# Editing a nanobody against a bacterial SIS domain-containing protein

The target was a bacterial SIS domain-containing protein: MAGALSEIYGAHLAGHRELFARLDALGPELLAAAEALARALAAGHSVWLAGNGGSAADAQHIAAEMEGRLEAERPARAVHTLGANSSTLTSVGNDYGFDAVYARQVAGFAVPGDQLVLISTSGRSPNLLRAAEAARARGVQVLGLLGKGGGPLAPLCDRVLLVPSDDTQWIQEAHILLGHVLCKLLDRLLAEAPADGA

The starting nanobody, numbered sequentially along its chain like the target, was: DVQLVESGGGLVQPGGSLRLSCAASGDITRLLFMGWYRQAPGKQRELVATISSDGYTYYADSVKGRFTISRDNAKNTVYLQMNSLRPEDTAVYYCNAMELGYGEPNRRYWGQGTLVTVSS

Predicted complex (target, then binder):
């Protein structure tokens, strides 16, 4: 029993290492995504994040790093999660269906020039598909942090960071890595933006 | 590199049909999806339909129920069947594909475009 239990940790850790050894290949696209998000933020636009389950926690976590701070002191950034208000989620879910919980907020709050970041291990969640459709209808660019081949969500994204794994937990570990690095890149890019005229 | 070649455009009466083809060649092993965009004179290019490598499809609201995207894997060709055509469907139609970069940024490829004119 104890040997079988310790094998669980070891096997999970080994799979994590194997996936993460391949993630440096995503670096160029992550940089391109960061540059697009930084341009939107520098222009006074907002970045909206959404996901389900563990990916909703990731969206909230990443938003907090930018609304607060990750490391060094700097201004709060307009990076927000759509999933934080449980009253909104339950009322929209009850009245319009759970597929609409993010799409309604995108349609109501996002404007052309904003960015929508969708975090999904499968790319199959109906509420994220609906959110992506709403974003496209409003001229809002869509970035997907995806896995499992990207699913039906991938073709709706303007940019895709596809984690090369079929395993939900390892994909989620990679997604939070990408999210933290994205925040670091944004801090650097926004600090390097040209100063306002004096 | 990937090359995309469209064909099948032309002049058609309102209510008519056309079938567009997009043949993909080159190193196509990393394509995540292919699709169709269109651009009318003086308008921005807009997404019409997509099909993923796994077979998932998407259609813009303006074409749902009238257009069908499909794929022939043996020919590496994507089709757009356009039925019940309207004057507002008049545009240059472009094939598009996204290639996963892995070590470089993802790439989008575009065909040369094929003109569809819907007019009496």
């Amino acid at each position: 029993m104890a040997g079988a239990l310790s094998e669980i940790y070891g096997a999970h850790l080994a799979g994590h290492r194997e996936l993460f050894a391949r993630l440096d290949a995503l670096g160029p696209e992550l940089l391109a995504a960061a540059e697009a998000l930084a341009r939107a933020l520098a222009a006074g636009h907002s970045v909206w994040l959404a996901g389900n389950g563990g990916s909703a926690a990731d969206a909230q976590h990443i938003a907090a790093e930018m609304e607060g701070r990750l490391e060094a002191e700097r201004p709060a950034r307009a990076v927000h999660t759509l999933g934080a208000n449980s009253s909104t989620l339950t009322s929209v879910g009850n009245d319009y269906g759970f597929d609409a919980v993010y799409a309604r907020q995108v349609a109501g709050f996002a404007v052309p020039g904003d960015q929508l970041v969708l975090i999904s291990t499968s790319g199959r969640s109906p509420n994220l598909l609906r959110a992506a459709e709403a974003a496209r209808a409003r001229g809002v660019q869509v970035l997907g942090l995806l896995g499992k081949g990207g699913g039906p969500l991938a073709p709706l994204c303007d940019r895709v960071l596809l984690v090369p794994s079929d395993d939900t937990q390892w994909i989620q570990e990679a997604h939070i890595l990408l999210g933290h690095v994205l925040c670091k890149l944004l801090d650097r890019l926004l600090a390097e933006a040209p100063a306002d005229g004096a | 590199d990937v090359q995309l070649v469209e064909s099948g455009g032309g002049l058609v009466q309102p209510g008519g049909s056309l079938r567009l083809s997009c043949a993909a060649s080159g190193d196509i092993t990393r394509l995540l999806f292919m699709g169709w965009y269109r651009q009318a004179p003086g308008k921005q290019r807009e997404l019409v339909a997509t099909i993923s490598s796994d077979g998932y499809t998407y259609y813009a609201d303006s074409v749902k129920g009238r257009f069908t995207i499909s794929r022939d894997n043996a020919k590496n060709t994507v089709y757009l069947q356009m039925n019940s055509l309207r004057p507002e469907d008049t545009a240059v139609y472009y094939c598009n594909a996204m290639e996963l970069g892995y070590g470089e940024p993802n790439r989008r490829y575009w065909g040369q475009g094929t003109l569809v004119t819907v007019s009496s």

All structures and binding outcomes described here were predicted by computer, and none was measured at the bench.

## Mutant 1: Gly103Ile

Gly103, in the nanobody's CDR3 loop, formed a backbone-to-backbone hydrogen bond with the target's Ala25. Replacing it with isoleucine gave a much poorer predicted binder, so the starting design remained the parent. The model could not place the mutant with confidence. Isoleucine branches at its beta carbon, right beside the backbone, and may have crowded that hydrogen bond.

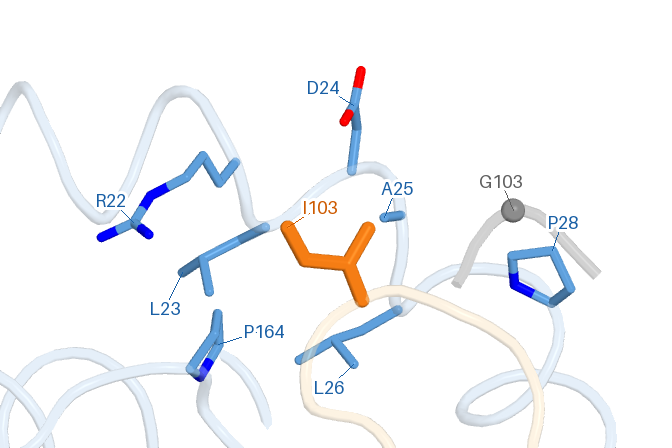
Gly103Ile laid onto the parent's pose near target Asp24, Ala25 and Pro28, with the old residue in gray, the new side chain in orange and target residues in blue. Each close-up shows one of several predicted models, with close polar atoms joined by dashes; a bond that most other predictions lack is treated as absent in the text.

## Mutant 2: Tyr102Leu

Next door in CDR3, Tyr102 lay against the target's Ala25 and Leu26. With leucine there, the nanobody was far less likely to bind, by the model. No reliable complex emerged. Leucine is hydrophobic too, so the missing ingredient may have been the reach or flat face of the ring.

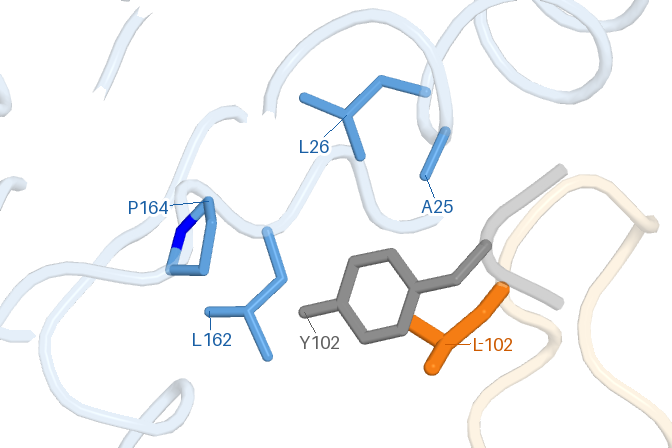
Tyr102Leu beside target Ala25, Leu26, Leu162 and Pro164.

## Mutant 3: Gly103Phe

This edit put phenylalanine in place of Gly103, the backbone partner of target Ala25. The mutant was predicted to bind more tightly and became the parent. Phe103 kept the hydrogen bond and added packing against the target's Asp24 and Ala25. Unbranched at the beta carbon, it could probably cover this helical patch without disturbing the backbone.

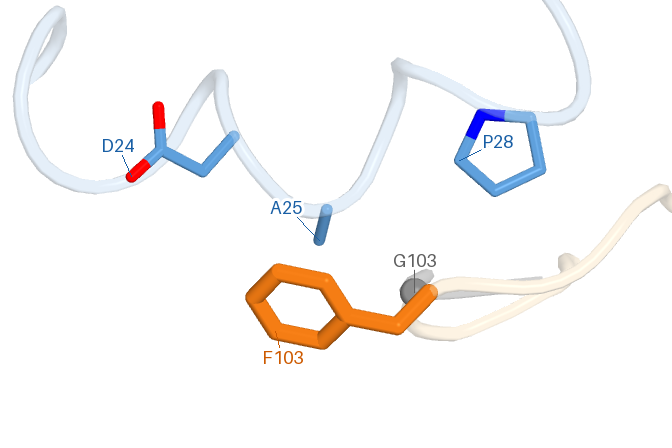
Gly103Phe with target Asp24, Ala25 and Pro28.

## Mutant 4: Tyr56Val

In CDR2, Tyr56 hydrogen-bonded to the target's Arg124 and rested against that residue, Gly151 and Pro152. Swapping it for valine made predicted binding much weaker, and the edit was dropped. The pose was uncertain. Valine is short and has no hydroxyl, and this parent may have depended on the link to Arg124.

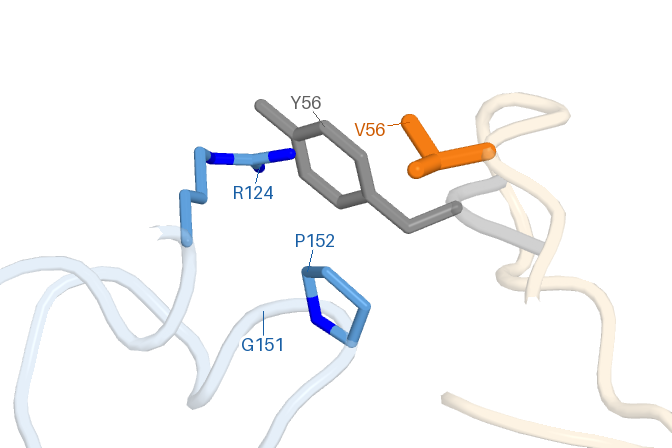
Tyr56Val near target Arg124, Gly151 and Pro152.

## Mutant 5: Tyr56Gln and Tyr102Phe

Glutamine replaced Tyr56, the partner of target Arg124, while phenylalanine replaced Tyr102, which in this parent touched target Ala25. Together they made a far poorer predicted binder, with no trustworthy pose. Losing the ring at 56, the hydroxyl at 102 or both could have been responsible.

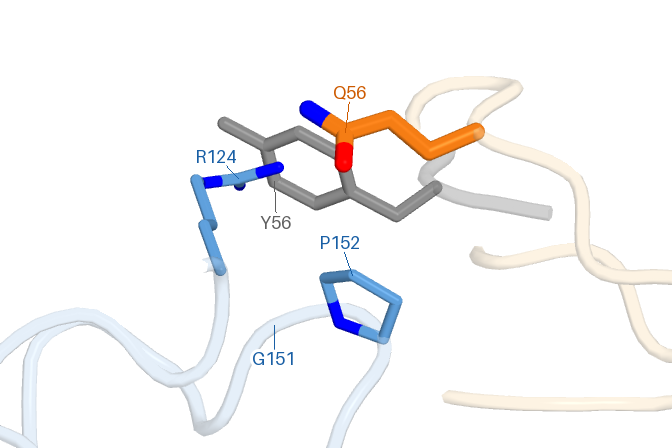
Tyr56Gln with target Arg124, Gly151 and Pro152.

## Mutant 6: Phe103Val

Phe103, which covered the target's Asp24 and Ala25 and bonded to the latter's backbone, became valine. The model judged binding much less likely and found no convincing placement. Valine shares isoleucine's beta branch, which strengthened the suspicion that bulk close to the backbone did not fit here.

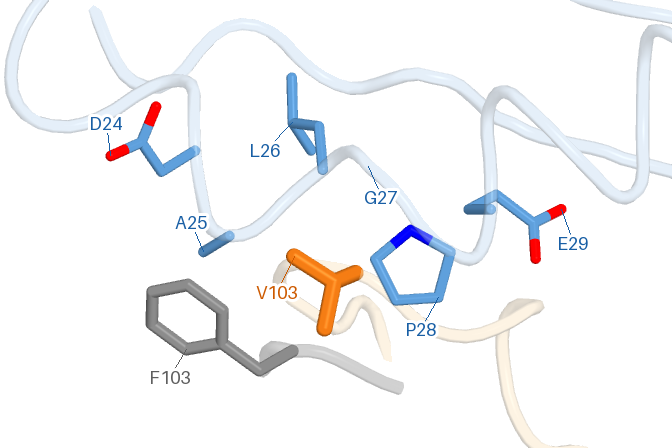
Phe103Val overlaid on the parent's pose, alongside target residues Asp24 through Glu29.

## Mutant 7: Arg108Ile

Arg108 in CDR3 donated a hydrogen bond to the backbone of target Cys157. The isoleucine mutant was predicted to bind far more weakly. Its contacts could not be assigned, but a hydrocarbon side chain cannot make that bond, which was a likely cause.

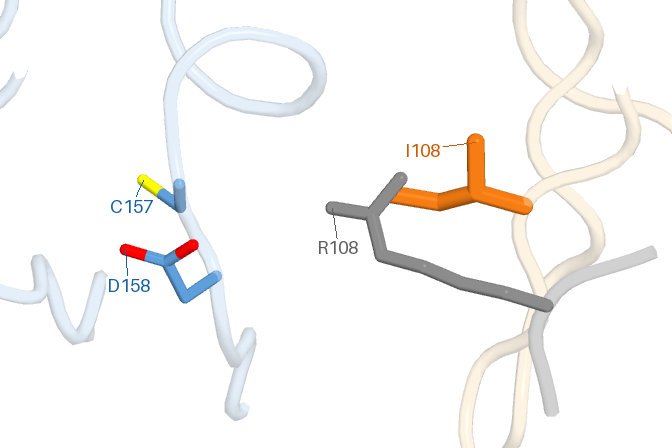
Arg108Ile beside target Cys157 and Asp158.

## Mutant 8: Met98Lys

Lysine took the place of CDR3's Met98, which sat against Val160 on a target strand. The result was a much poorer predicted binder that the model could not dock reliably. The two side chains are similar in length, but lysine probably brought a charge into a spot suited to nonpolar contact.

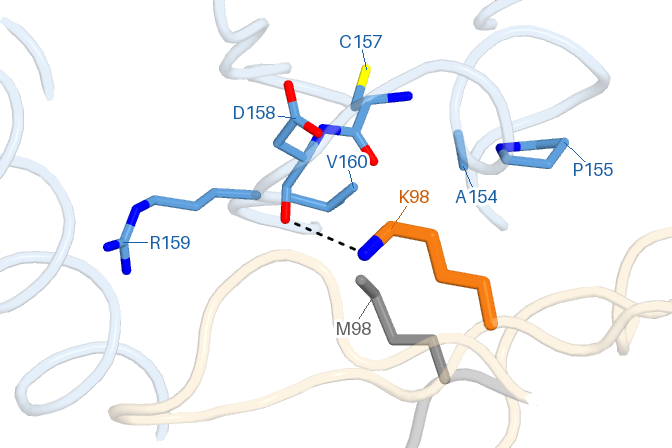
Met98Lys near target Ala154, Arg159 and Val160.

## Mutant 9: Phe103Met

Here methionine replaced the Phe103 ring that lay over target Asp24 and Ala25. Predicted binding was weaker, though the drop was smaller than with valine, and phenylalanine stayed. Met103 touched the same residues and kept the backbone hydrogen bond, so the contacts alone did not explain the difference. A flexible chain may simply have packed less well than a rigid ring.

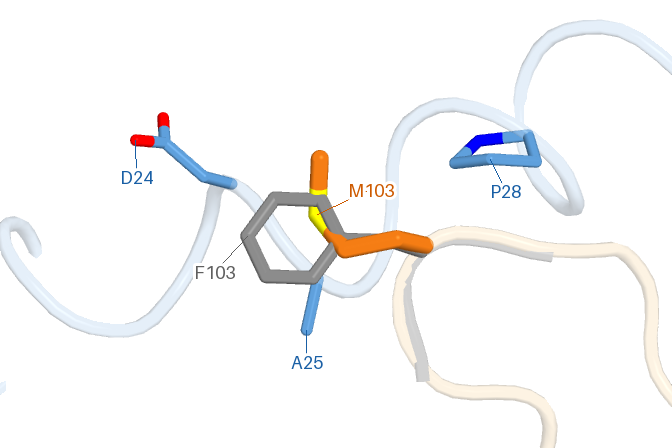
Phe103Met with target Asp24, Ala25 and Pro28.

## Mutant 10: Arg108Lys

Arg108, bonded to the backbone of target Cys157, was exchanged for lysine. By the model, this mutant was far less likely to bind, and its position on the target was unresolved. Positive charge alone was apparently insufficient. Arginine's longer reach and flat guanidinium group may have been needed to meet the backbone carbonyl.

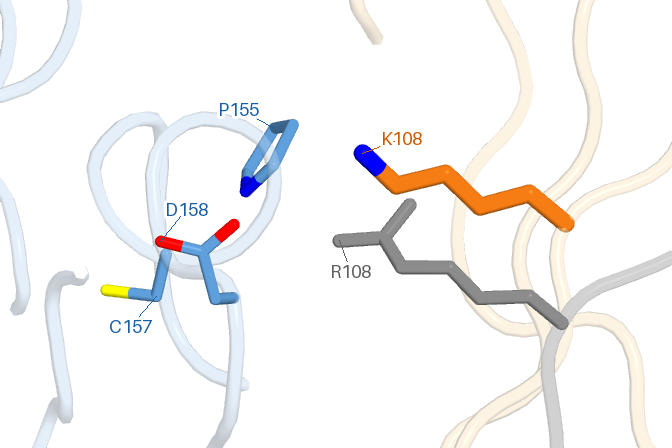
Arg108Lys near target Pro155, Cys157 and Asp158.

## Mutant 11: Asp54Asn

Asp54 in CDR2 only grazed the target's Lys148 and Gly149. Changing it to asparagine weakened predicted binding sharply and left no dependable pose. So slight a contact did not account for so large an effect, although the edit may have removed a longer-range attraction between aspartate and the target lysine.

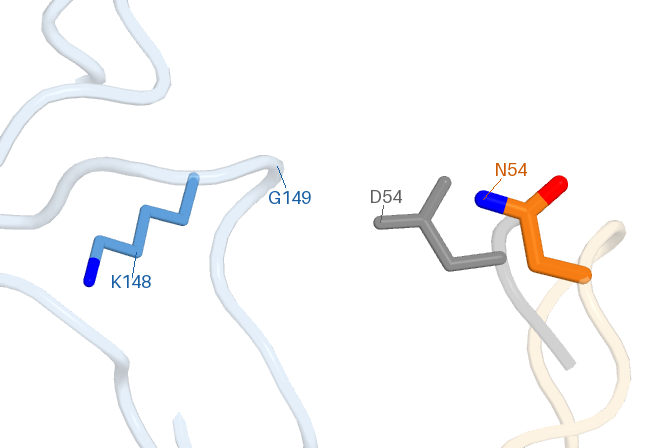
Asp54Asn beside target Lys148 and Gly149.

## Mutant 12: Ser52Asn and Tyr102Trp

Ser52 in CDR2, which just brushed target Gly151, became asparagine, and Tyr102, against target Ala25, became tryptophan. This was a better predicted binder, and both edits joined Phe103 in the parent.

Asn52 made a hydrogen bond to the backbone of Gly151, while Trp102 kept the contact with Ala25. A glycine-rich target loop leaves its backbone accessible, and the longer asparagine could plausibly reach it where serine could not. The larger ring at 102 may also have helped. Neither edit was tried alone, so the credit could not be divided.

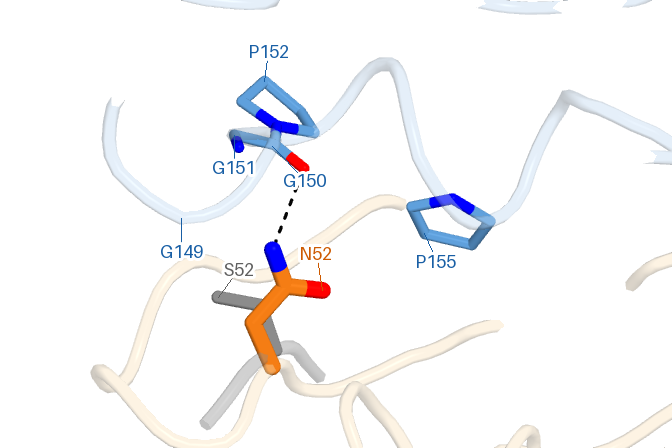
Ser52Asn with target Gly149, Gly150, Gly151, Pro152 and Pro155.

## Mutant 13: Pro105Trp

Pro105 in CDR3 nestled against the target's Pro28. Tryptophan in its place made binding much less likely, by the model, which settled on no clear pose. Proline is compact and restrains the backbone, so the edit may have both loosened the loop and overfilled the space.

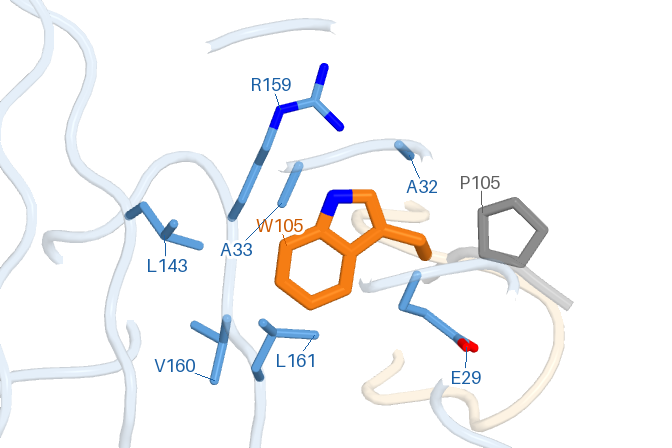
Pro105Trp near target Glu29, Ala32, Arg159 and Leu161.

## Mutant 14: Phe33Tyr

This edit added a hydroxyl to Phe33, the CDR1 residue resting on target Ala154 and Pro155. The mutant was predicted to bind far more weakly, and no credible complex was available to inspect. The hydroxyl may have lacked either room or a hydrogen-bond partner against these nonpolar side chains.

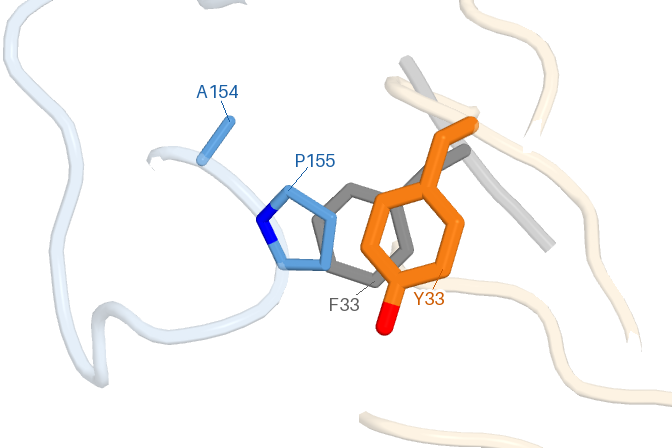
Phe33Tyr beside target Ala154 and Pro155.

## Mutant 15: Arg108Lys

Lysine was tried at 108 in the parent carrying Asn52 and Trp102, where arginine still bonded to the backbone of target Cys157. It again gave a much poorer predicted binder with an uncertain pose. The intervening edits had apparently not eased the need for arginine's geometry.

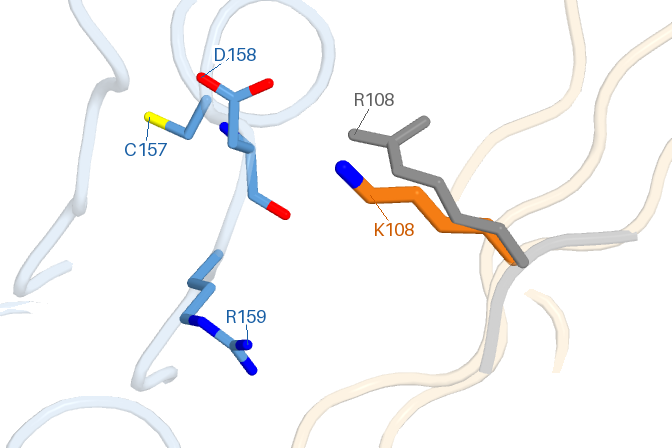
Arg108Lys laid onto the parent's pose near target Cys157, Asp158 and Arg159.

## Mutant 16: Tyr56Val

Valine was likewise tried at 56 in the parent carrying Asn52 and Trp102. Here Tyr56 hydrogen-bonded to target Arg124 and leaned on it and Pro152. This time the mutant was predicted to bind more tightly, and it became the parent.

Val56 gave up Arg124 and fitted against the target's Gly151 and Pro152, while the nanobody's Tyr58 gained a contact with Pro152. Only Ser52Asn and Tyr102Trp separated this design from mutant 4, so one or both had reversed the effect of valine. Perhaps Asn52 now anchored CDR2 to the target loop, making the Arg124 bond dispensable and letting a smaller residue sit snugly.

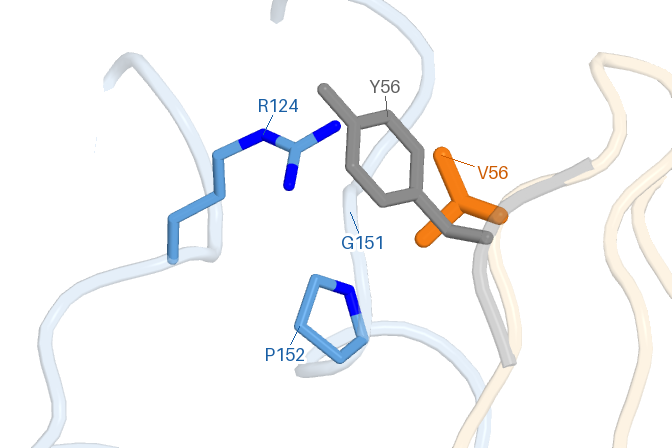
Tyr56Val with target Arg124, Gly151 and Pro152.

## Mutant 17: Pro105Trp

With Val56 in place, tryptophan again replaced Pro105, which still touched target Pro28. Predicted binding fell steeply, and the model could not position the nanobody with any certainty. The change in CDR2 had presumably done nothing to make room for a bulky residue in CDR3.

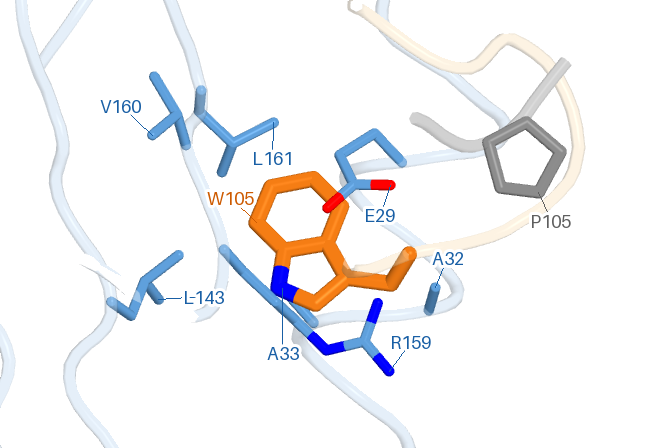
Pro105Trp overlaid on the parent's pose near target Glu29, Ala32, Arg159 and Leu161.

## Mutant 18: Thr57Ile and Arg108Ser

Isoleucine replaced CDR2's Thr57, which scarcely met target Pro152, and serine replaced Arg108, the partner of the target's Cys157 backbone. The model rated this mutant far less likely to bind and offered no firm pose. Losing arginine was the likelier cause, given the other mutants at 108, but the effect of Thr57Ile was not isolated.

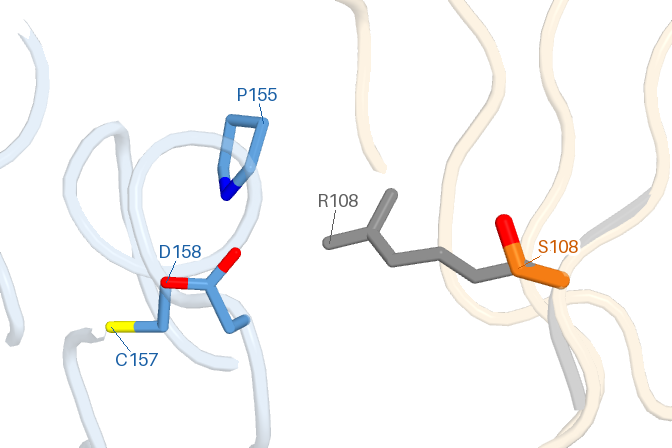
Arg108Ser laid onto the parent's pose beside target Pro155, Cys157 and Asp158.

## The resulting design

The best design was mutant 16, carrying Ser52Asn, Tyr56Val, Tyr102Trp and Gly103Phe: DVQLVESGGGLVQPGGSLRLSCAASGDITRLLFMGWYRQAPGKQRELVATINSDGVTYYADSVKGRFTISRDNAKNTVYLQMNSLRPEDTAVYYCNAMELGWFEPNRRYWGQGTLVTVSS

It was a far better predicted binder than the starting nanobody, and its interface was modelled with confidence.

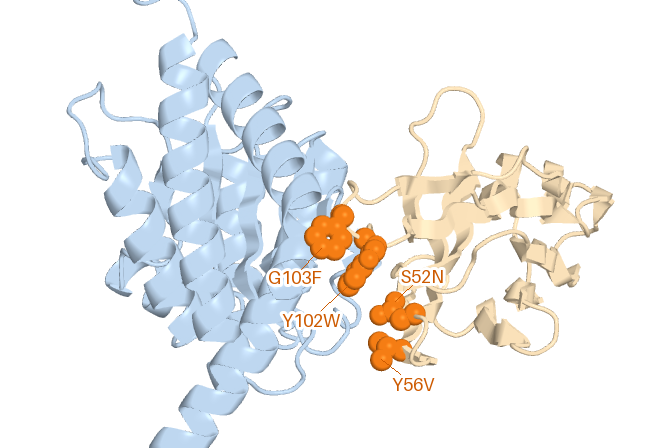
The whole final complex, with the target in pale blue, the nanobody in pale orange and the side chains that differ from the start as orange spheres.

## What this target wants from a binder

Around the target's Asp24 and Ala25, the predictions favored aromatic residues at binder positions 102 and 103, with the backbone hydrogen bond from 103 intact. Beside target Pro28, they preferred compact Pro105 to tryptophan. At the target's Cys157 backbone they favored Arg108, for which even lysine was no substitute.

Nonpolar binder residues carried much of the remaining interface: Phe33 on target Ala154 and Pro155, Met98 on Val160 and Leu100 on Leu162. The binder's Asn106 hydrogen-bonded to target Glu29 and Val160, Tyr58 to Glu133 and framework Tyr37 to Arg136, although these three, like Leu100, were never edited. At the target's glycine-rich loop, the favored combination was Asn52 for a backbone hydrogen bond, acidic Asp54 and small, hydrophobic Val56.

The predictions argued against beta-branched residues at 103, leucine at 102, lysine at 98, a hydroxyl on the ring at 33 and asparagine at 54. Position 56 depended on context: they favored tyrosine in the earlier parent, and valine only once Asn52 and Trp102 were present.